# Fitting a minibinder to a MerR family regulator

The starting design is a 94-residue minibinder that rests two helices against its target, a bacterial MerR family transcriptional regulator.

Target sequence: MTQTLTQTPPQSLDGEAHQQTAAGEQDTEQDTAYDIAEVAALTGLTPHTLRYYERAGLVRSPRRDATGRRRYDDRDLSWLRFLTRLRSTGMPIRVVRDYVELCWAGDGNEAERLEILEAHRDVLRERLAQAQHDLEHIDLKIALYRKALP

Starting binder: SEEEKKEELKEEAIDNMVIAFYLAIEGDIPEKYKEEFDDIFDEYVNKGDAKAFIKAMKKAMKKHPEVYEALKDKIEAFKEELEEKFGMDLSDFD

Predicted structure:
Amino acid sequence: MTQTLTQTPPQSLDGEAHQQTAAGEQDTEQDTAYDIAEVAALTGLTPHTLRYYERAGLVRSPRRDATGRRRYDDRDLSWLRFLTRLRSTGMPIRVVRDYVELCWAGDGNEAERLEILEAHRDVLRERLAQAQHDLEHIDLKIALYRKALP
Amino acid sequence: SEEEKKEELKEEAIDNMVIAFYLAIEGDIPEKYKEEFDDIFDEYVNKGDAKAFIKAMKKAMKKHPEVYEALKDKIEAFKEELEEKFGMDLSDFD
């Protein structure tokens, strides 16, 4: 199922407020257009990831120029940065898709979105706890060797 | 350049096939194994290596007989389509 992406995605986790001021100076559509390679460089994503995001419905289909090449605008870039931040927390791609579907379904599902974020927070807490446990084991080993050395 | 444009178009066509394949088969993977297969697909979208994708998929399928039974015909058809359309040598993964 492919949903039509609305122009008002959920608020980004950061940075997009700063674009509000710059957007006034970059109001001409052609001056802010990026090709796929430029977007990849600006976001740290690959063109493969960008094509996947488009086909999976995670982003709107970008405009196409007269030669058929993708042209992204600043709103597309802001949304891609938001997705990139979600992924950087280790959120599985299928969970990101579920979350994005809720965002584009419109108002009224904030509780469901919160549930997804809370579940991911619990996963992160589990990983942190495991890392702390692993560190304790290494510290015990280090202490043992320090006692054995002159 | 003209050669860079040709290569970019080929890359996109391969992406379209790999992505379409994965999206079509992900519902056949039991929930308990989906993370393992999602990681394989994540590696593809990070590197763009279709041969590595097929190799990793077949290896993971062999570990899980119910996934192997669900996907064996689909992965083989997909491999053959890549060979036919792009001349990839995938015979090592028979």

On the binder's first helix, E11, E12 and D15 form salt bridges with target R51 or R70, I19 lies against target R51, Y52 and R55, and E26 pairs with target R97. On the second helix, F41 and V45 meet target Y52, E31 and D38 pair with target R94, and D42 pairs with target R87.

All structures and binding outcomes here are predictions from computer models, not measurements. Mutations are always in the binder, and each variant is compared with the parent sequence, the best design so far.

## The first helix and the rim of the interface

E11→G with A20→Y is predicted to bind far more weakly. In the parent, E11 rests on target H48 and pairs with R51, while A20 only grazes R55. The variant has no reliable modeled placement. Glycine removes the charge and tends to loosen helices, and tyrosine adds bulk, so either could be responsible.

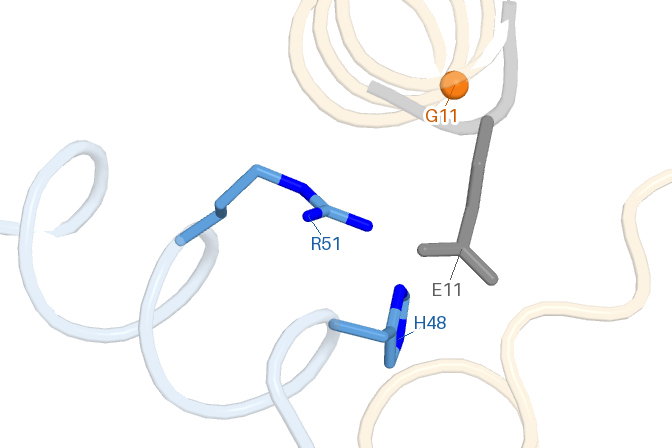
E11→G beside target H48 and R51, with the old side chain in gray, the new residue in orange and the target's residues in blue. These views use one predicted model apiece and draw its polar contacts as dashes; only those that persist from model to model count as bonds in the text.

The calculation strongly disfavors E12→Y with E31→V. E12 lies against target R51 and pairs with R70, and E31 pairs with R94. Neither replacement can form a salt bridge, which may be why the model cannot settle on a binding position.

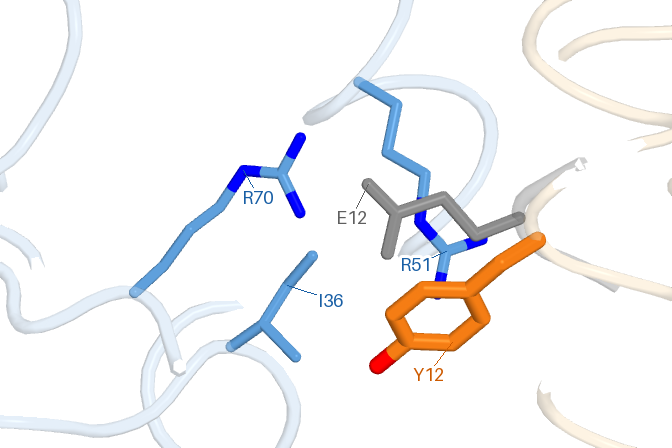
E12→Y near target I36, R51 and R70, with the variant overlaid on the parent's pose.

K5→S and E8→M together bring a large predicted loss. K5 and E8 only brush target R69 and R51, respectively, yet the variant's placement becomes uncertain. Such faint contacts do not explain the result.

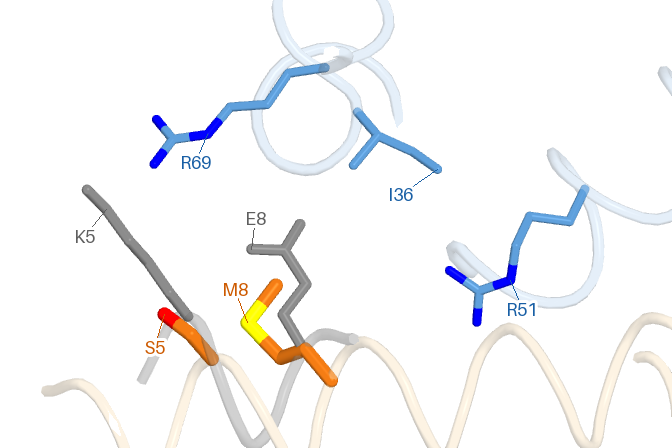
K5→S and E8→M with target I36, R51 and R69.

For E31→D with N46→Y, the predicted effect is strongly negative. Aspartate is one carbon shorter than glutamate, and D31 makes no lasting target contact where E31 paired with R94. Binder Y46 skims target T46 and T49, just as the asparagine did. Elsewhere, binder I19 loses its packing on target R51, and V45 its packing on H48. Reach may matter at position 31, though the tyrosine could also be disturbing the fit.

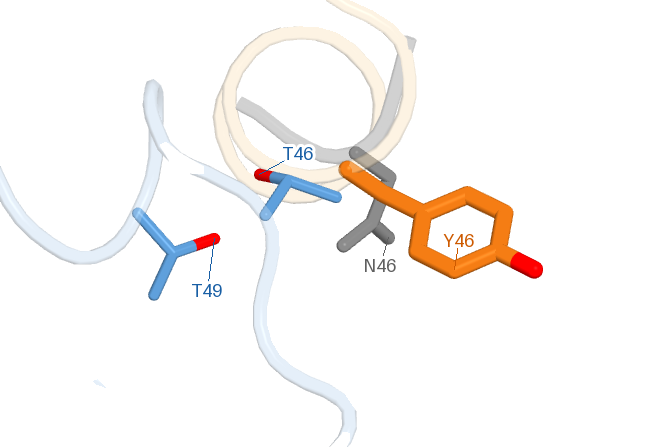
N46→Y next to target T46 and T49.

Combining E11→R, E12→K and E31→D is predicted to be very harmful. Salt bridges to target R51 and R70 give way to positive side chains that would probably repel those arginines, and the acid facing R94 is shortened. No dependable bound arrangement emerges.

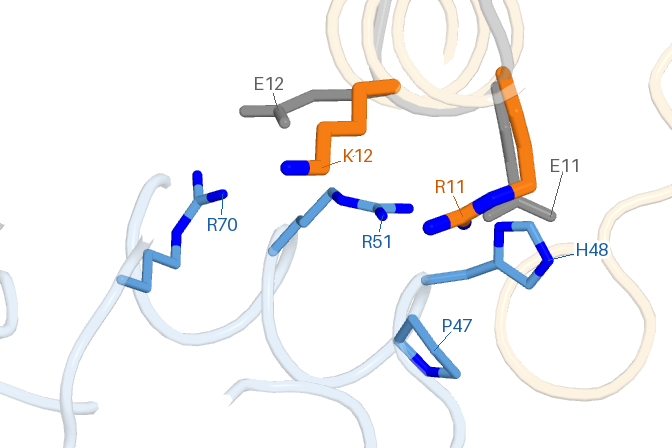
E11→R and E12→K near target P47, H48, R51 and R70, with the variant superimposed on the parent's pose.

E8→I with D15→E is predicted to bind much more weakly. E8 has little contact to lose, but D15 nestles against target H48 and R51, hydrogen bonding to the histidine and pairing with the arginine. The variant cannot be placed with confidence. Glutamate may be too long for this spot, although removing the charge at position 8 could also matter.

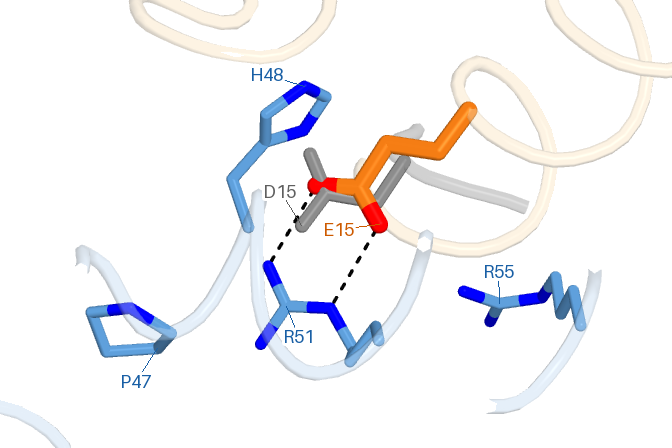
D15→E among target P47, H48, R51 and R55.

A large predicted loss follows E26→D with G48→L. Binder E26 pairs with target R97, and binder G48 sits in a loop just within reach of target H48. A shorter acid might miss its partner, and leucine might strain a loop that relies on glycine's flexibility, but the modeled complex is too uncertain to tell.

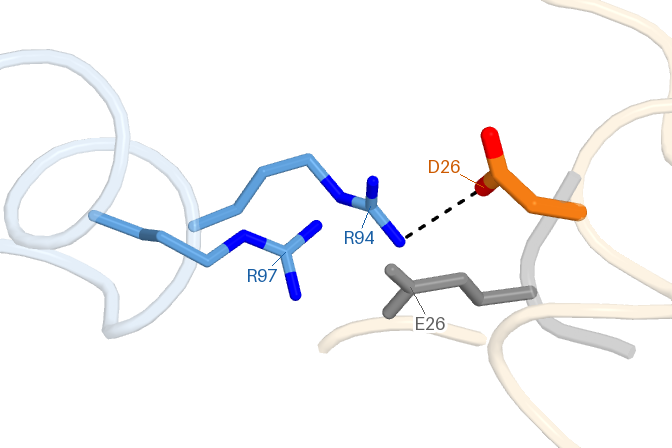
E26→D with target R94 and R97.

The trio E11→F, L23→S and N46→Q is heavily disfavored by the calculation. Phenylalanine cannot keep E11's salt bridge to target R51. In the parent, L23 lightly touches target Y52, R55, A56 and R97, and N46 grazes T46 and T49. The variant finds no convincing position, and the lost charge is only one possible cause.

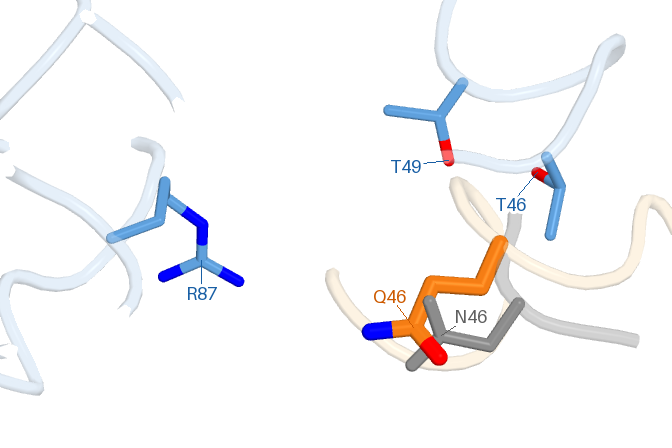
N46→Q near target T46, T49 and R87.

D15→H with I19→R has a strongly negative predicted effect. Histidine removes the acid held between target H48 and R51. Arginine brings positive charge to where isoleucine lay against R51, Y52 and R55. Both seem poorly suited to a basic surface, and the binding geometry is left unresolved. The starting design remains the parent.

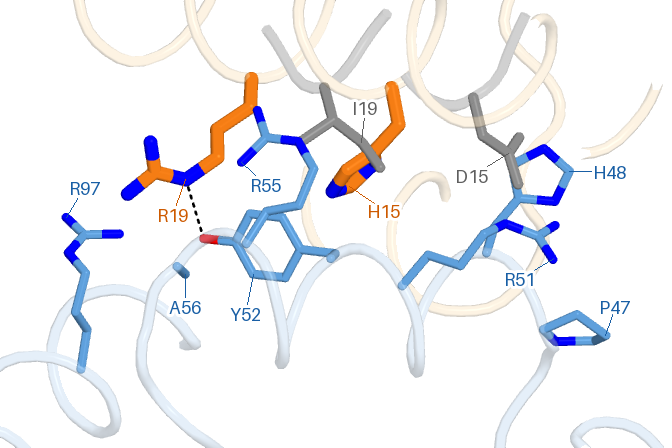
D15→H and I19→R facing target P47, H48, R51, Y52, R55, A56 and R97.

## The second helix, from target T46 to R94

D38→E with V45→L is predicted to bind more tightly. E38 keeps the salt bridge to target R94, and its longer chain also packs against I93 and R94. L45 covers target H48, T49 and Y52 as valine did, retaining the backbone hydrogen bond to T46 but losing the one to T49. Extra reach at either position could account for the gain. Both mutations enter the parent sequence.

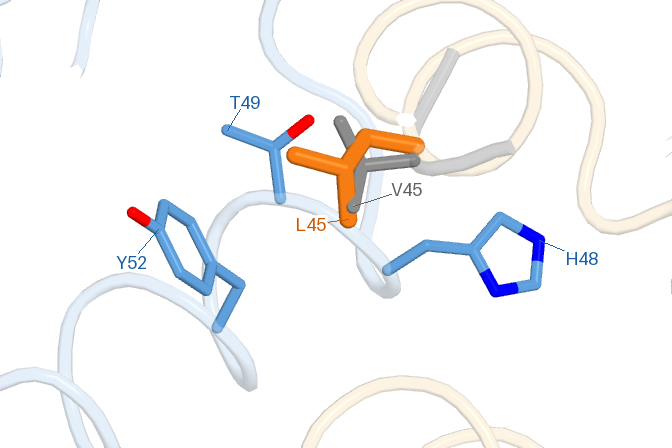
V45→L against target H48, T49 and Y52.

The calculation favors E35→D with D42→Q. E35 hardly met target R94, whereas the shorter D35 forms a salt bridge with it. Neutral Q42 trades a salt bridge with target R87 for a hydrogen bond. Binder E38 also gains hydrogen bonds to the backbone of target I93 and R94. A better arrangement around R94 plausibly outweighs the lost charge pair, and both mutations carry forward.

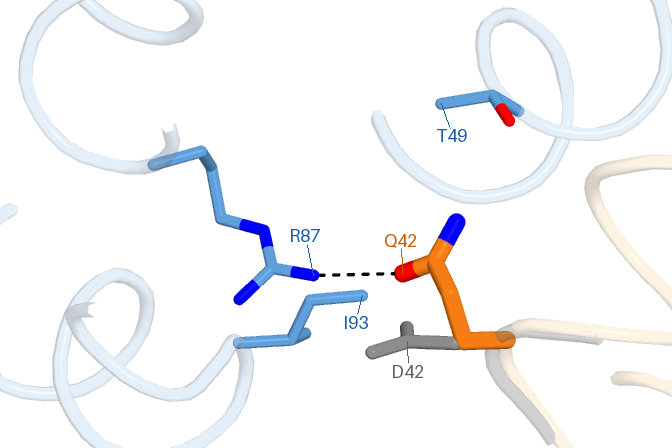
D42→Q with target T49, R87 and I93.

## Around target H48, R51 and Y52

E11→W with E12→T is predicted to be harmful. W11 still rests on target H48 but has no salt bridge to R51. T12 packs against R51 and hydrogen bonds to it, but gives up the pairing with R70. Neutral contacts appear not to make up for the missing charges.

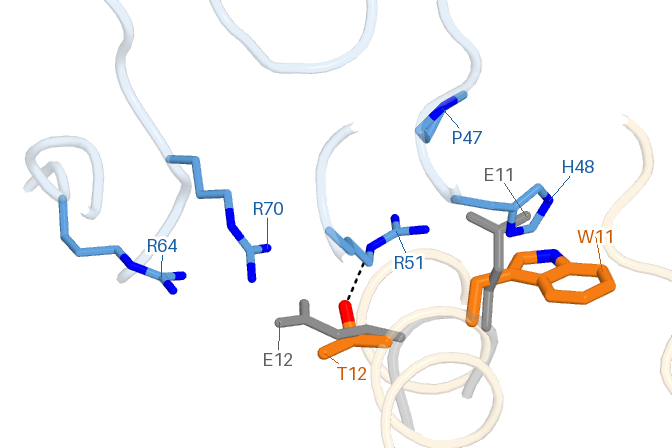
E11→W and E12→T beside target P47, H48, R51, R64 and R70.

N16→Y with L45→G is predicted to weaken binding greatly. N16 makes only glancing contact with target R55, while L45 fills the space against H48, T49 and Y52. Glycine would leave that space empty and could destabilize the helix. The model gives no trustworthy placement, so a contribution from the bulky tyrosine remains possible.

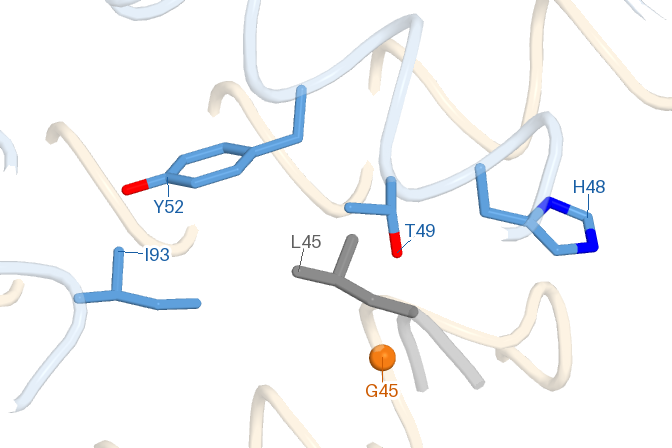
L45→G near target H48, T49, Y52 and I93, with the variant overlaid on the parent's pose.

I19→S, F41→L and Y44→F together give a predicted gain. Serine keeps isoleucine's contact with target Y52 but lets go of R51 and R55. L41 meets Y52 as phenylalanine did, and position 44 stays at the fringe of target H48. Binder L23 now packs on Y52 too, while E38 loses its packing on R94. Smaller side chains may let the helices settle around Y52, though no single mutation can be credited. All three join the parent sequence.

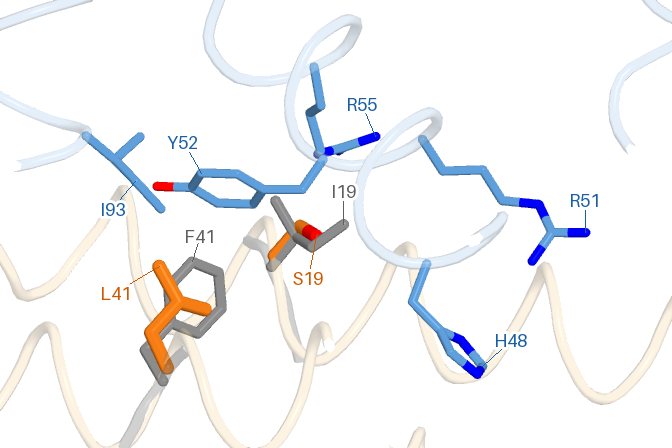
I19→S and F41→L with target H48, R51, Y52, R55 and I93.

## Beside target P92, I93 and R94

For E31→F with E38→D, the predicted effect is negative. F31 only brushes target R94, where glutamate formed a salt bridge. D38 still pairs with R94 and packs against it and I93, but loses the contact with P92 and the hydrogen bonds to the target backbone. Binder N16 and S19 gain packing on target R55, and L45 regains its backbone hydrogen bond to T49, but these apparently do not compensate. The parent is kept.

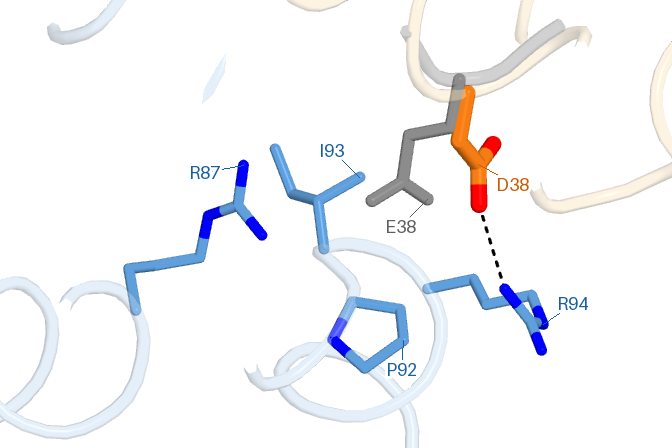
E38→D beside target R87, P92, I93 and R94.

## What this target wants

The best design overall carries I19→S, E35→D, D38→E, F41→L, D42→Q, Y44→F and V45→L. It is predicted to bind far more tightly than the start, with a confidently modeled interface.

Final binder: SEEEKKEELKEEAIDNMVSAFYLAIEGDIPEKYKDEFEDILQEFLNKGDAKAFIKAMKKAMKKHPEVYEALKDKIEAFKEELEEKFGMDLSDFD

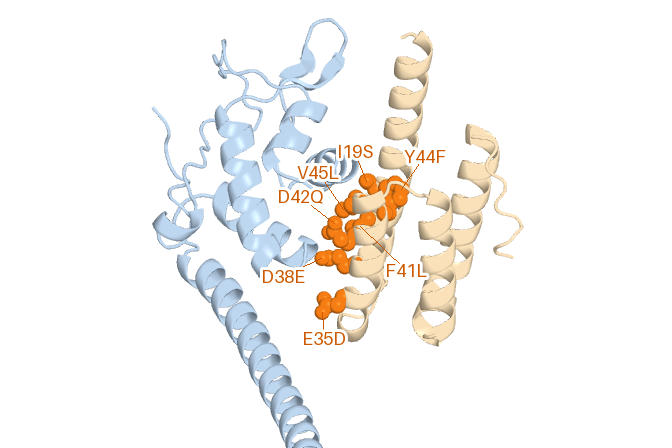
The final complex, with the target in pale blue, the binder in pale orange and the side chains that differ from the start as orange spheres.

The predictions favor acids facing the target's arginines, arranged around a compact hydrophobic patch. Every variant changed several residues at once, so preferences at individual positions are inferences.

On the binder's first helix, they favor E11, E12 and D15 around target H48, R51 and R70, flanked by E8 pairing with R69 and E26 with R97. On the second, E31, D35 and E38 gather around target R94. Glutamate at 38 also reaches the backbone of I93 and R94, and neutral Q42 appears sufficient for R87.

Between these charged regions, the models favor leucines at binder positions 23, 41 and 45 and a small serine at 19, all against target Y52. L45 also covers H48 and T49.

The calculations argue against positive charges facing the arginines, neutral replacements for the acids at 11, 12, 15 and 31, and glycine at 11 or 45. Even swapping aspartate and glutamate deserves care: the favored designs use the shorter acid at 15 and 35, and the longer one at 26, 31 and 38.